# Fitting an antibody to a charged face of C1q

A protein surface crowded with charges poses an awkward chemical problem. Water already serves its polar groups well, so a binder must compensate for the water it displaces, and must reach each charge without being repelled by its neighbors. This site, on the C1q domain of rat complement C1q subcomponent subunit B, mixes arginines and lysines with acidic residues, mostly on loops.

The target sequence is: KATQKVAFSALRTVNSALRPNQAIRFEKVITNVNDNYEPRSGKFTCKVPGLYYFTYHASSRGNLCVNIVRGRDRDRMQKVLTFCDYAQNTFQVTTGGVVLKLEQEEVVHLQATDKNSLLGVEGANSIFTGFLLFPDMDV

The starting antibody Fv is: VH: QVQLVQSGAEVKKPGASVKVSCKASGYTFTDSEINWVRQAPGQGLEWMGDINIGDGEIQYDKKFQGRVTMTRDTSISTAYMELSRLRSDDTAVYYCARQRAPDSDEPDIQVWGQGTTVTVSS VL: DIQMTQSPSFLSASVGDRVTITCRASQGISNKLAWYQQKPEKAPKRLIYAASTLDSGVPSRFSGSGSGTEFTLTISSLQPEDFATYYCQQQYQFPFTFGQGTKLEIK

In silico complex, binder last:
């Protein structure tokens, strides 16, 4: 029986410049069940250990590489995946996704790179989504 | 001691702009967000927007989108709010308030500036 | 946007009274609610954040409770310095809206 609910989806609605290694902030919350996602930082923090699915869809008109990163400490985040799209003045959508087994207090966020042509406007949305598939039952 | 000191009162005509400053001291300015809140005479508090001082990212209430600009100058620990195309109903006290950035290790101490009265009249 | 509705808008009470102010959110905001006190001609002061956590230096007669959509600020034994206007603010999602305020006056 699944009695724990963890899910979020949040949009990025700003076009401010991103710096390499910056956590990408998706500040407009659509869904944030159990409040594991912090829109002020763009970070998901695991409270319920288990298997989680994360995905993003990022609109771009240029070169964009996005990292999915995980870790417990801000200074020791691991790159799980990097997805890139290289374009010259062409509108594209870059996406990535992964299932991760997370422990309590682990953090997941998207991370900007030096290829940072990310849009966040009406009609060219960028979104970050995650949810709990299965909680750990081994206690 | 954590302190926010705002610029002085302003009297403006409709159509003009005003820029209010908010100087911070007593804490690590870049580990904070500055919120701007206004209060019309006899009315309640109205959130206008915030700026993350570390990365410069900003959120505005839609009501002010297109008329408000929030900036900061980290070299002098100062945040600014500029409101353009002023109307008489923009007459209010404008406050800045400090909030810990979400990634900061600093204590979550909220501090408000003393307020800046802006009067818009013909 | 999330609307925050306070009740009552006005409250008259005597020193020593137990006072309760309620704040209702138009949608669930978890525990992401702050309470502020504002005296005439002064900036607001945060009393409580995360629905029930007292800020440093706030007297223990103030308490907060609630989660989801219904929140309560309680003053257990009213003091002369507590006559002020009180505001709630949701901190769940932008824009971080305030309630309309509750003015607490001496009876």

All structures and binding effects described here come from computation, not measurement. Numbering runs sequentially along each chain. Binder residues carry a VH or VL prefix, and unprefixed residues belong to the target. Each step changes the parent, meaning the best design so far.

## The heavy-chain loops and the edge of CDR-L3

Step 1 makes VH E33->M, VH E57->Q and VH D103->P, and predicted affinity falls sharply. In the parent, each of these acids meets positive charge on the target: VH E33 pairs with R40, VH E57 with R12 and R25, and VH D103 with K43. The variant has no reliable bound structure. Lost salt bridges are the likely cause, though no single change can be blamed.

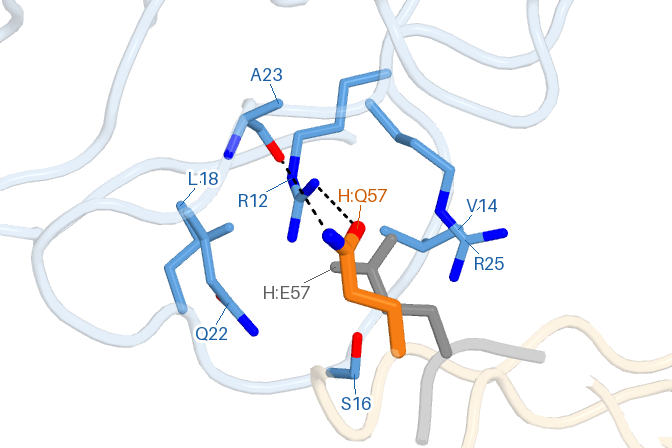
VH E57->Q is shown with the old side chain in gray, the new one in orange, and target residues including R12, Q22 and R25 in blue. In every panel, a dashed line is a polar contact in that particular model; the text goes by what most predictions agree on, which may be fewer bonds.

Taken alone, VH P102->N in step 2 is expected to bind less tightly than the parent. The CDR-H3 proline rests against target E38, R40 and S41. Asparagine keeps touching E38 and hydrogen-bonds to S41, but loses R40. Even a new salt bridge from VL K32 to E38 fails to compensate, suggesting that proline's shape or rigidity matters.

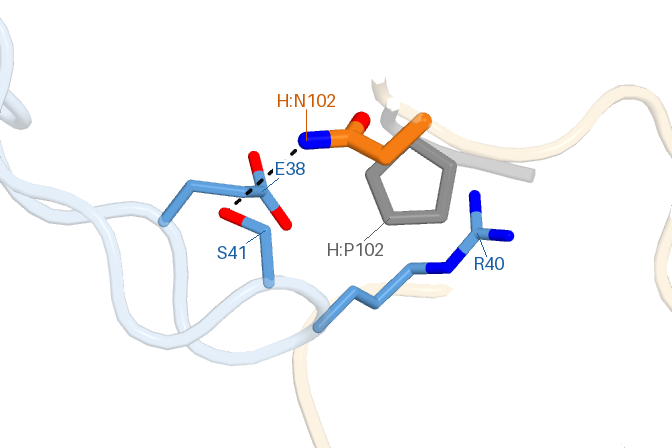
VH P102->N is shown beside target E38, R40 and S41.

Relative to the parent, step 3's VH D105->N and VL Y92->F greatly weaken the modelled association. The aspartate only grazes target R74, while the tyrosine lightly meets N32, D35 and P39. The changes remove a charge and a hydroxyl, and the variant cannot be placed with confidence. Such faint contacts do not explain so large a loss.

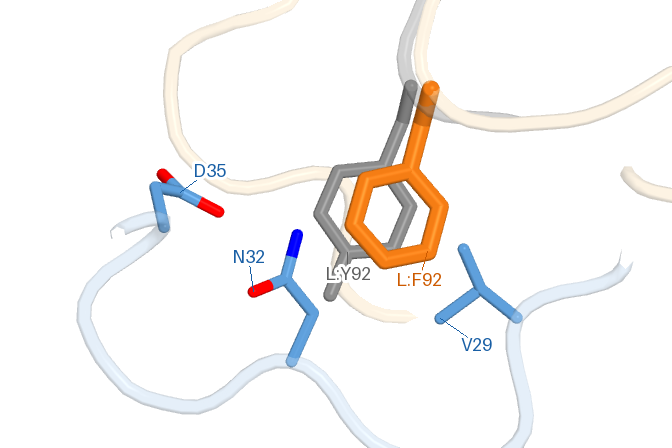
VL Y92->F is shown with target V29, N32 and D35.

Step 4 combines VH Q59->N, VH D103->Y and VL Q93->M: a much worse predicted binder. In the parent, VH Q59 lies against target E27, VH D103 pairs with K43, and VL Q93 skims V29. Tyrosine cannot replace the salt bridge, which may contribute, but the variant's binding geometry is uncertain and the changes cannot be separated.

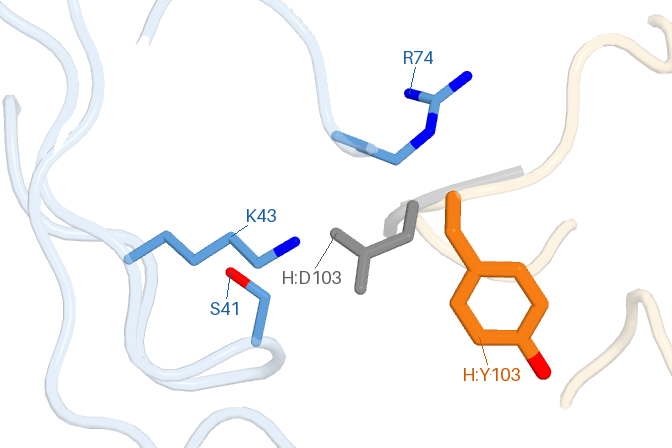
VH D103->Y is overlaid on the parent's pose near target S41, K43 and R74.

The step 5 binder, with VH P102->K and VL Y92->R, is a far weaker computed hit than the parent. Long cations replace the proline beside target R40 and the tyrosine near D35, and no dependable complex emerges. Although acids lie nearby, extra positive charge may be unwelcome on this arginine-rich surface, as may the loss of the rings.

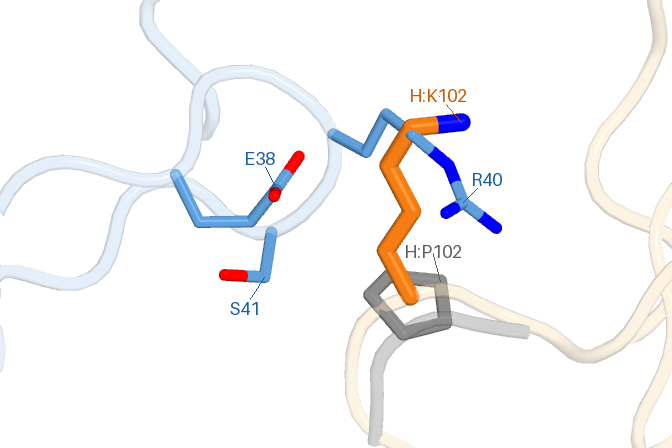
VH P102->K is overlaid on the parent's pose near target E38, R40 and S41.

## Around target R25 and R40

Compared with the parent, VH Q59->D in step 6 makes the predicted interaction weaker. The neutral CDR-H2 glutamine sits against target E27. Aspartate gains a salt bridge to R25 but brings its negative charge close to E27, while VH D55 loses its own bridge to R25. The design apparently swaps one ion pair for another and picks up repulsion in the exchange.

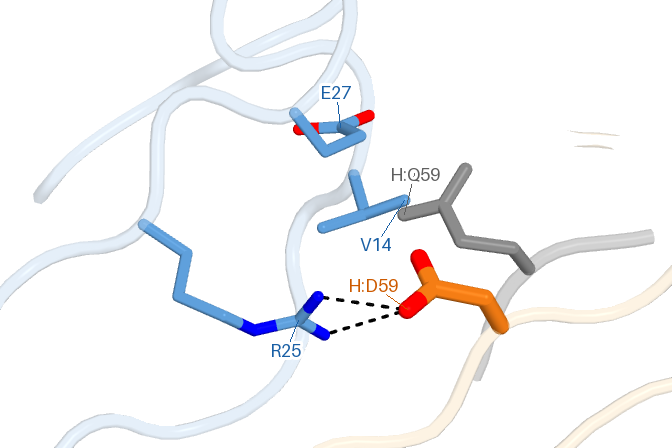
VH Q59->D is shown with target V14, R25 and E27.

Step 7 makes VH A101->E, and predicted affinity stays about the same. Both side chains only brush target R40, so the added acid finds no ionic partner. Contacts appear elsewhere, including a salt bridge between VL K32 and E38, without a clear benefit. The starting design remains the parent.

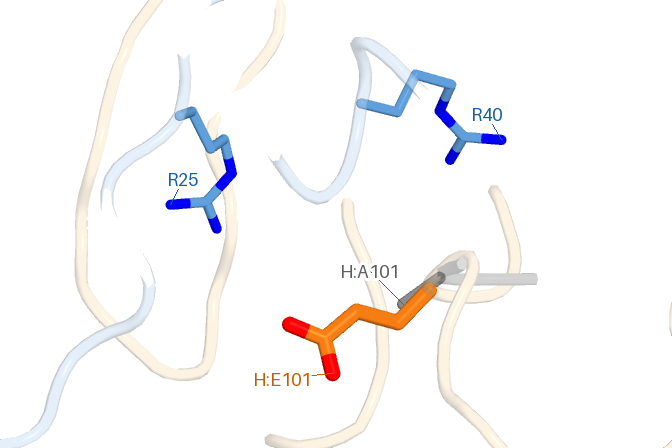
VH A101->E is shown with target R25 and R40.

Taken together, VH D55->Y and VH R100->L in step 8 are expected to give tighter binding than the parent. The tyrosine gives up a salt bridge to target R25 and leans on Q22. The leucine keeps the backbone hydrogen bond to R40 while removing a positive charge, which may ease repulsion. Elsewhere, VL Y92 gains a hydrogen bond to N32 and VL F94 settles against R25. Either change could be responsible, and both carry forward.

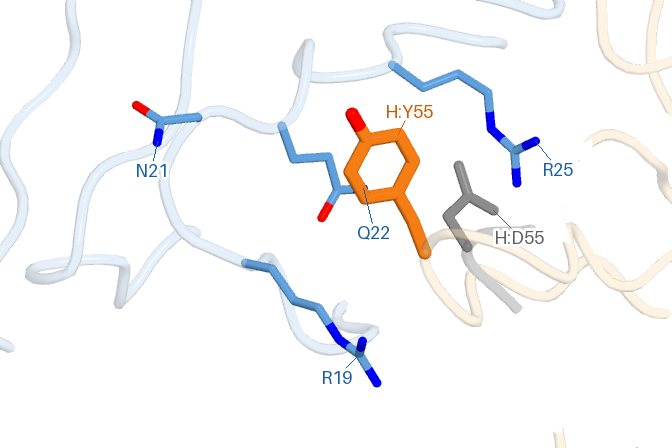
VH D55->Y is shown among target R19, N21, Q22 and R25.

Relative to this new parent, VH Q99->L in step 9 strengthens the modelled association. Glutamine and leucine both lie against target R40, and VH P102 now also makes contact with E38. Arginine has a hydrocarbon stem beneath its charged tip, so a nonpolar neighbor plausibly suits it better than an amide that must shed water. The leucine is kept.

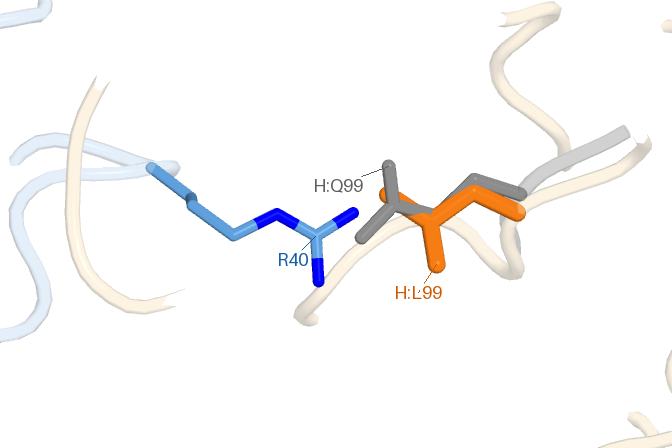
VH Q99->L is shown beside target R40.

## CDR-H2 near target R19

Step 10 brings VH D31->A, VH G54->Y and VH E57->Q: a much worse binder by prediction. The first two positions make only glancing contact with target R74 and R19, respectively. VH E57 is more deeply involved, pairing with R12 and R25 and hydrogen-bonding to S16 and Q22, despite nearby E27. The variant's placement is unreliable. Neutralizing this glutamate is a suspect, as in step 1, but neither step isolates it.

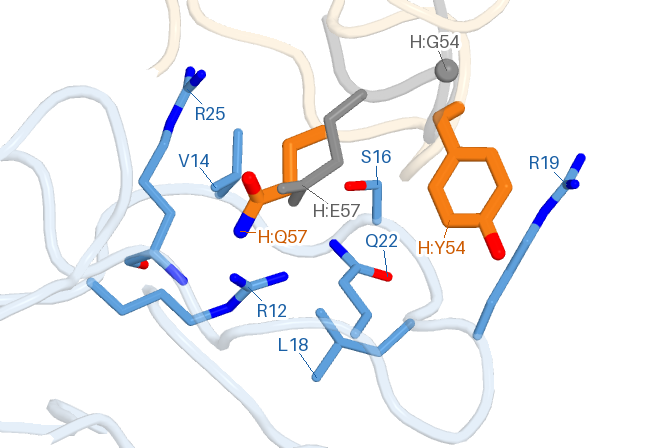
VH E57->Q and VH G54->Y are shown with target residues including R12, S16, R19, Q22 and R25.

The step 11 binder, with VH G54->H, VL I29->V and VL Q91->I, is a stronger computed hit than the parent. Where glycine hardly reaches target R19, the histidine residue makes a backbone hydrogen bond to it. VL position 29 has no stable target contact before or after, and VL position 91 stays at the fringe of R40. The hydrogen bond is the visible gain, but the light-chain changes might help by shaping their loops. All three enter the parent.

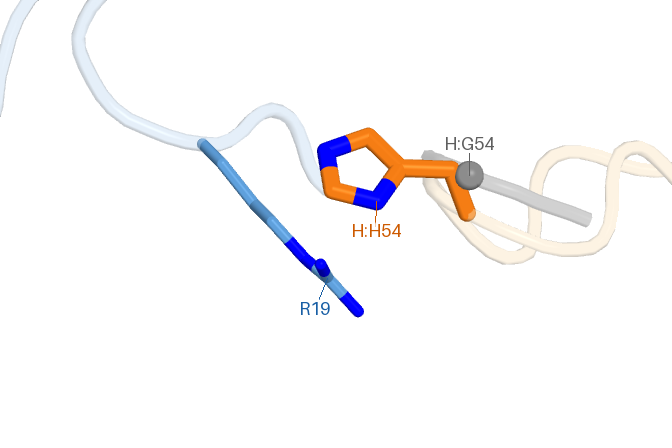
VH G54->H is shown beside target R19.

## CDR-H3 against target R40 and S41

Compared with the parent, VH P102->Y and VL I91->A in step 12 make the predicted interaction far weaker. The proline nestles against target R40 and S41, while the isoleucine has little contact with R40. No trustworthy bound arrangement emerges. A bulky tyrosine could disturb CDR-H3, and the small alanine could leave a gap in the binder.

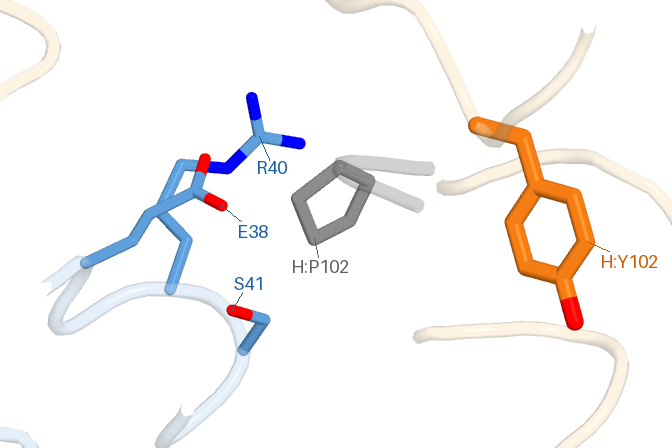
VH P102->Y is overlaid on the parent's pose near target E38, R40 and S41.

Step 13 makes VH A101->D and VH P102->Y, and predicted affinity drops steeply. Aspartate, like alanine, only skirts target R40, and tyrosine retains the proline's contacts with R40 and S41. VH Q59 even gains a hydrogen bond to E27, and VH D103 presses against R74. These contacts do not explain the loss. The tolerance for an acid in step 7 points tentatively toward the proline replacement, although that was a different acid in an earlier parent.

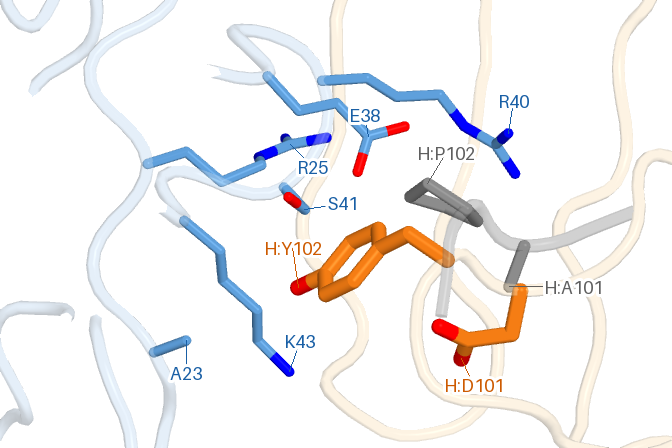
VH P102->Y and VH A101->D are shown with target residues including R25, E38, R40 and S41.

## The CDR-H2 and light-chain flanks

Taken together, VH Y55->D and VH E57->D in step 14 are expected to bind far less tightly than the parent. Both aspartates form salt bridges with target R25, but the shorter VH D57 loses the glutamate's links to R12 and Q22. The backbone hydrogen bond to R19 passes from VH H54 to VH D55, and VL F94 loses contact with R25. Crowding acids around one arginine seems a poor substitute for glutamate's reach and tyrosine's broad surface.

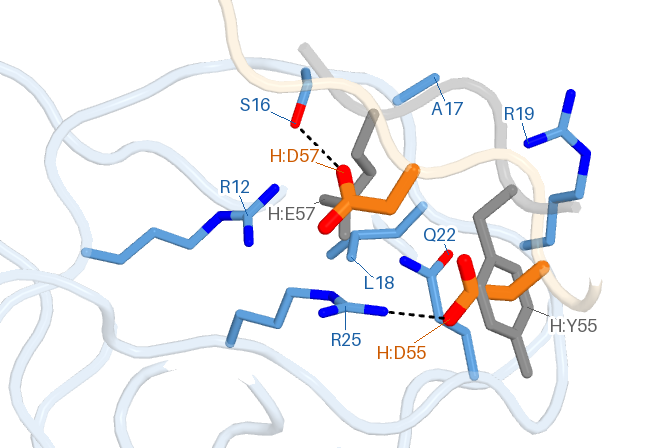
VH E57->D and VH Y55->D are shown with target residues including R12, R19, Q22 and R25.

Relative to the parent, step 15's VH H54->W and VL S30->K greatly weaken the modelled association. The parent has the histidine's backbone hydrogen bond to target R19 and the small serine against D35. Lysine could in principle pair with that aspartate, but the variant has no credible pose to support this. Either larger side chain may be hard to accommodate.

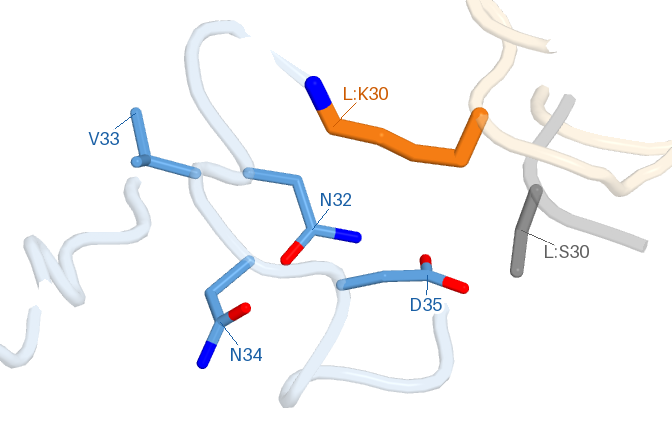
VL S30->K is shown alongside target N32, V33, N34 and D35.

Step 16 is VL Y92->L: a much worse predicted binder. This CDR-L3 tyrosine lies across target V29 and P39 and hydrogen-bonds to N32. Leucine is hydrophobic but has neither a flat ring nor a hydroxyl, and the variant's binding mode is unresolved. This lone change suggests that the patch needs tyrosine's shape, its polar tip, or both.

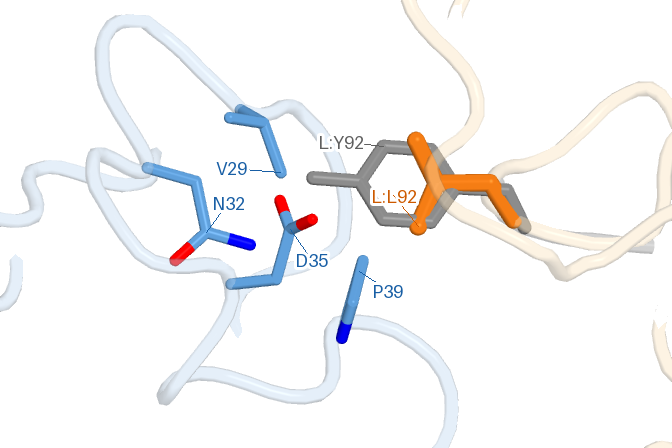
VL Y92->L is overlaid on the parent's pose near target V29, N32, D35 and P39.

## The whole interface

The best design is the one from step 11, predicted to bind far better than the start and modelled with a confident interface. It carries VH G54->H, VH D55->Y, VH Q99->L, VH R100->L, VL I29->V and VL Q91->I.

Its sequence is: VH: QVQLVQSGAEVKKPGASVKVSCKASGYTFTDSEINWVRQAPGQGLEWMGDINIHYGEIQYDKKFQGRVTMTRDTSISTAYMELSRLRSDDTAVYYCARLLAPDSDEPDIQVWGQGTTVTVSS VL: DIQMTQSPSFLSASVGDRVTITCRASQGVSNKLAWYQQKPEKAPKRLIYAASTLDSGVPSRFSGSGSGTEFTLTISSLQPEDFATYYCQQIYQFPFTFGQGTKLEIK

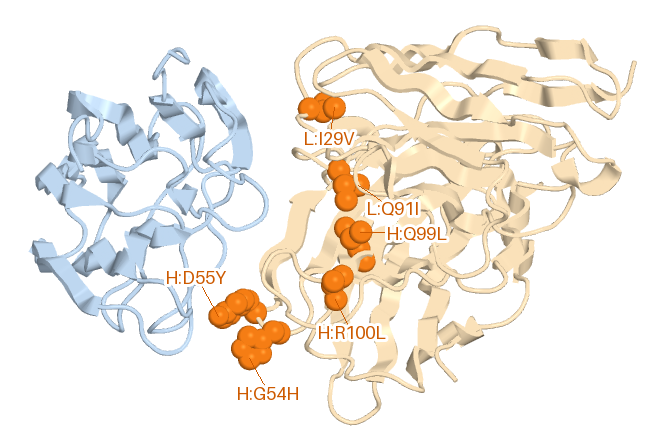
The final complex shows the target in pale blue and the binder in pale orange, with side chains that differ from the start as orange spheres.

The predictions favor well-placed acids supported by nonpolar surfaces. VH E33 meets target R40, VH E57 reaches R12, and VH D103 pairs with K43 and R74, although their importance is inferred from combined changes. Around R40, the favored design offers VH L99, VH P102 and VL F96, plus a backbone hydrogen bond from VH L100. Single changes support leucine at VH 99, proline at VH 102 and tyrosine at VL 92, which covers V29, N32 and P39. With less certainty, the predictions also favor VH H54 and VH Y55 near R19 and Q22.

They argue against neutralizing or shortening the anchoring acids, replacing the CDR-H3 proline or the CDR-L3 tyrosine, and placing an acid beside target E27. Added lysines and arginines appear only in combinations predicted to bind far worse. On this surface, a new salt bridge is worth judging by what it displaces and which other charges sit beside it.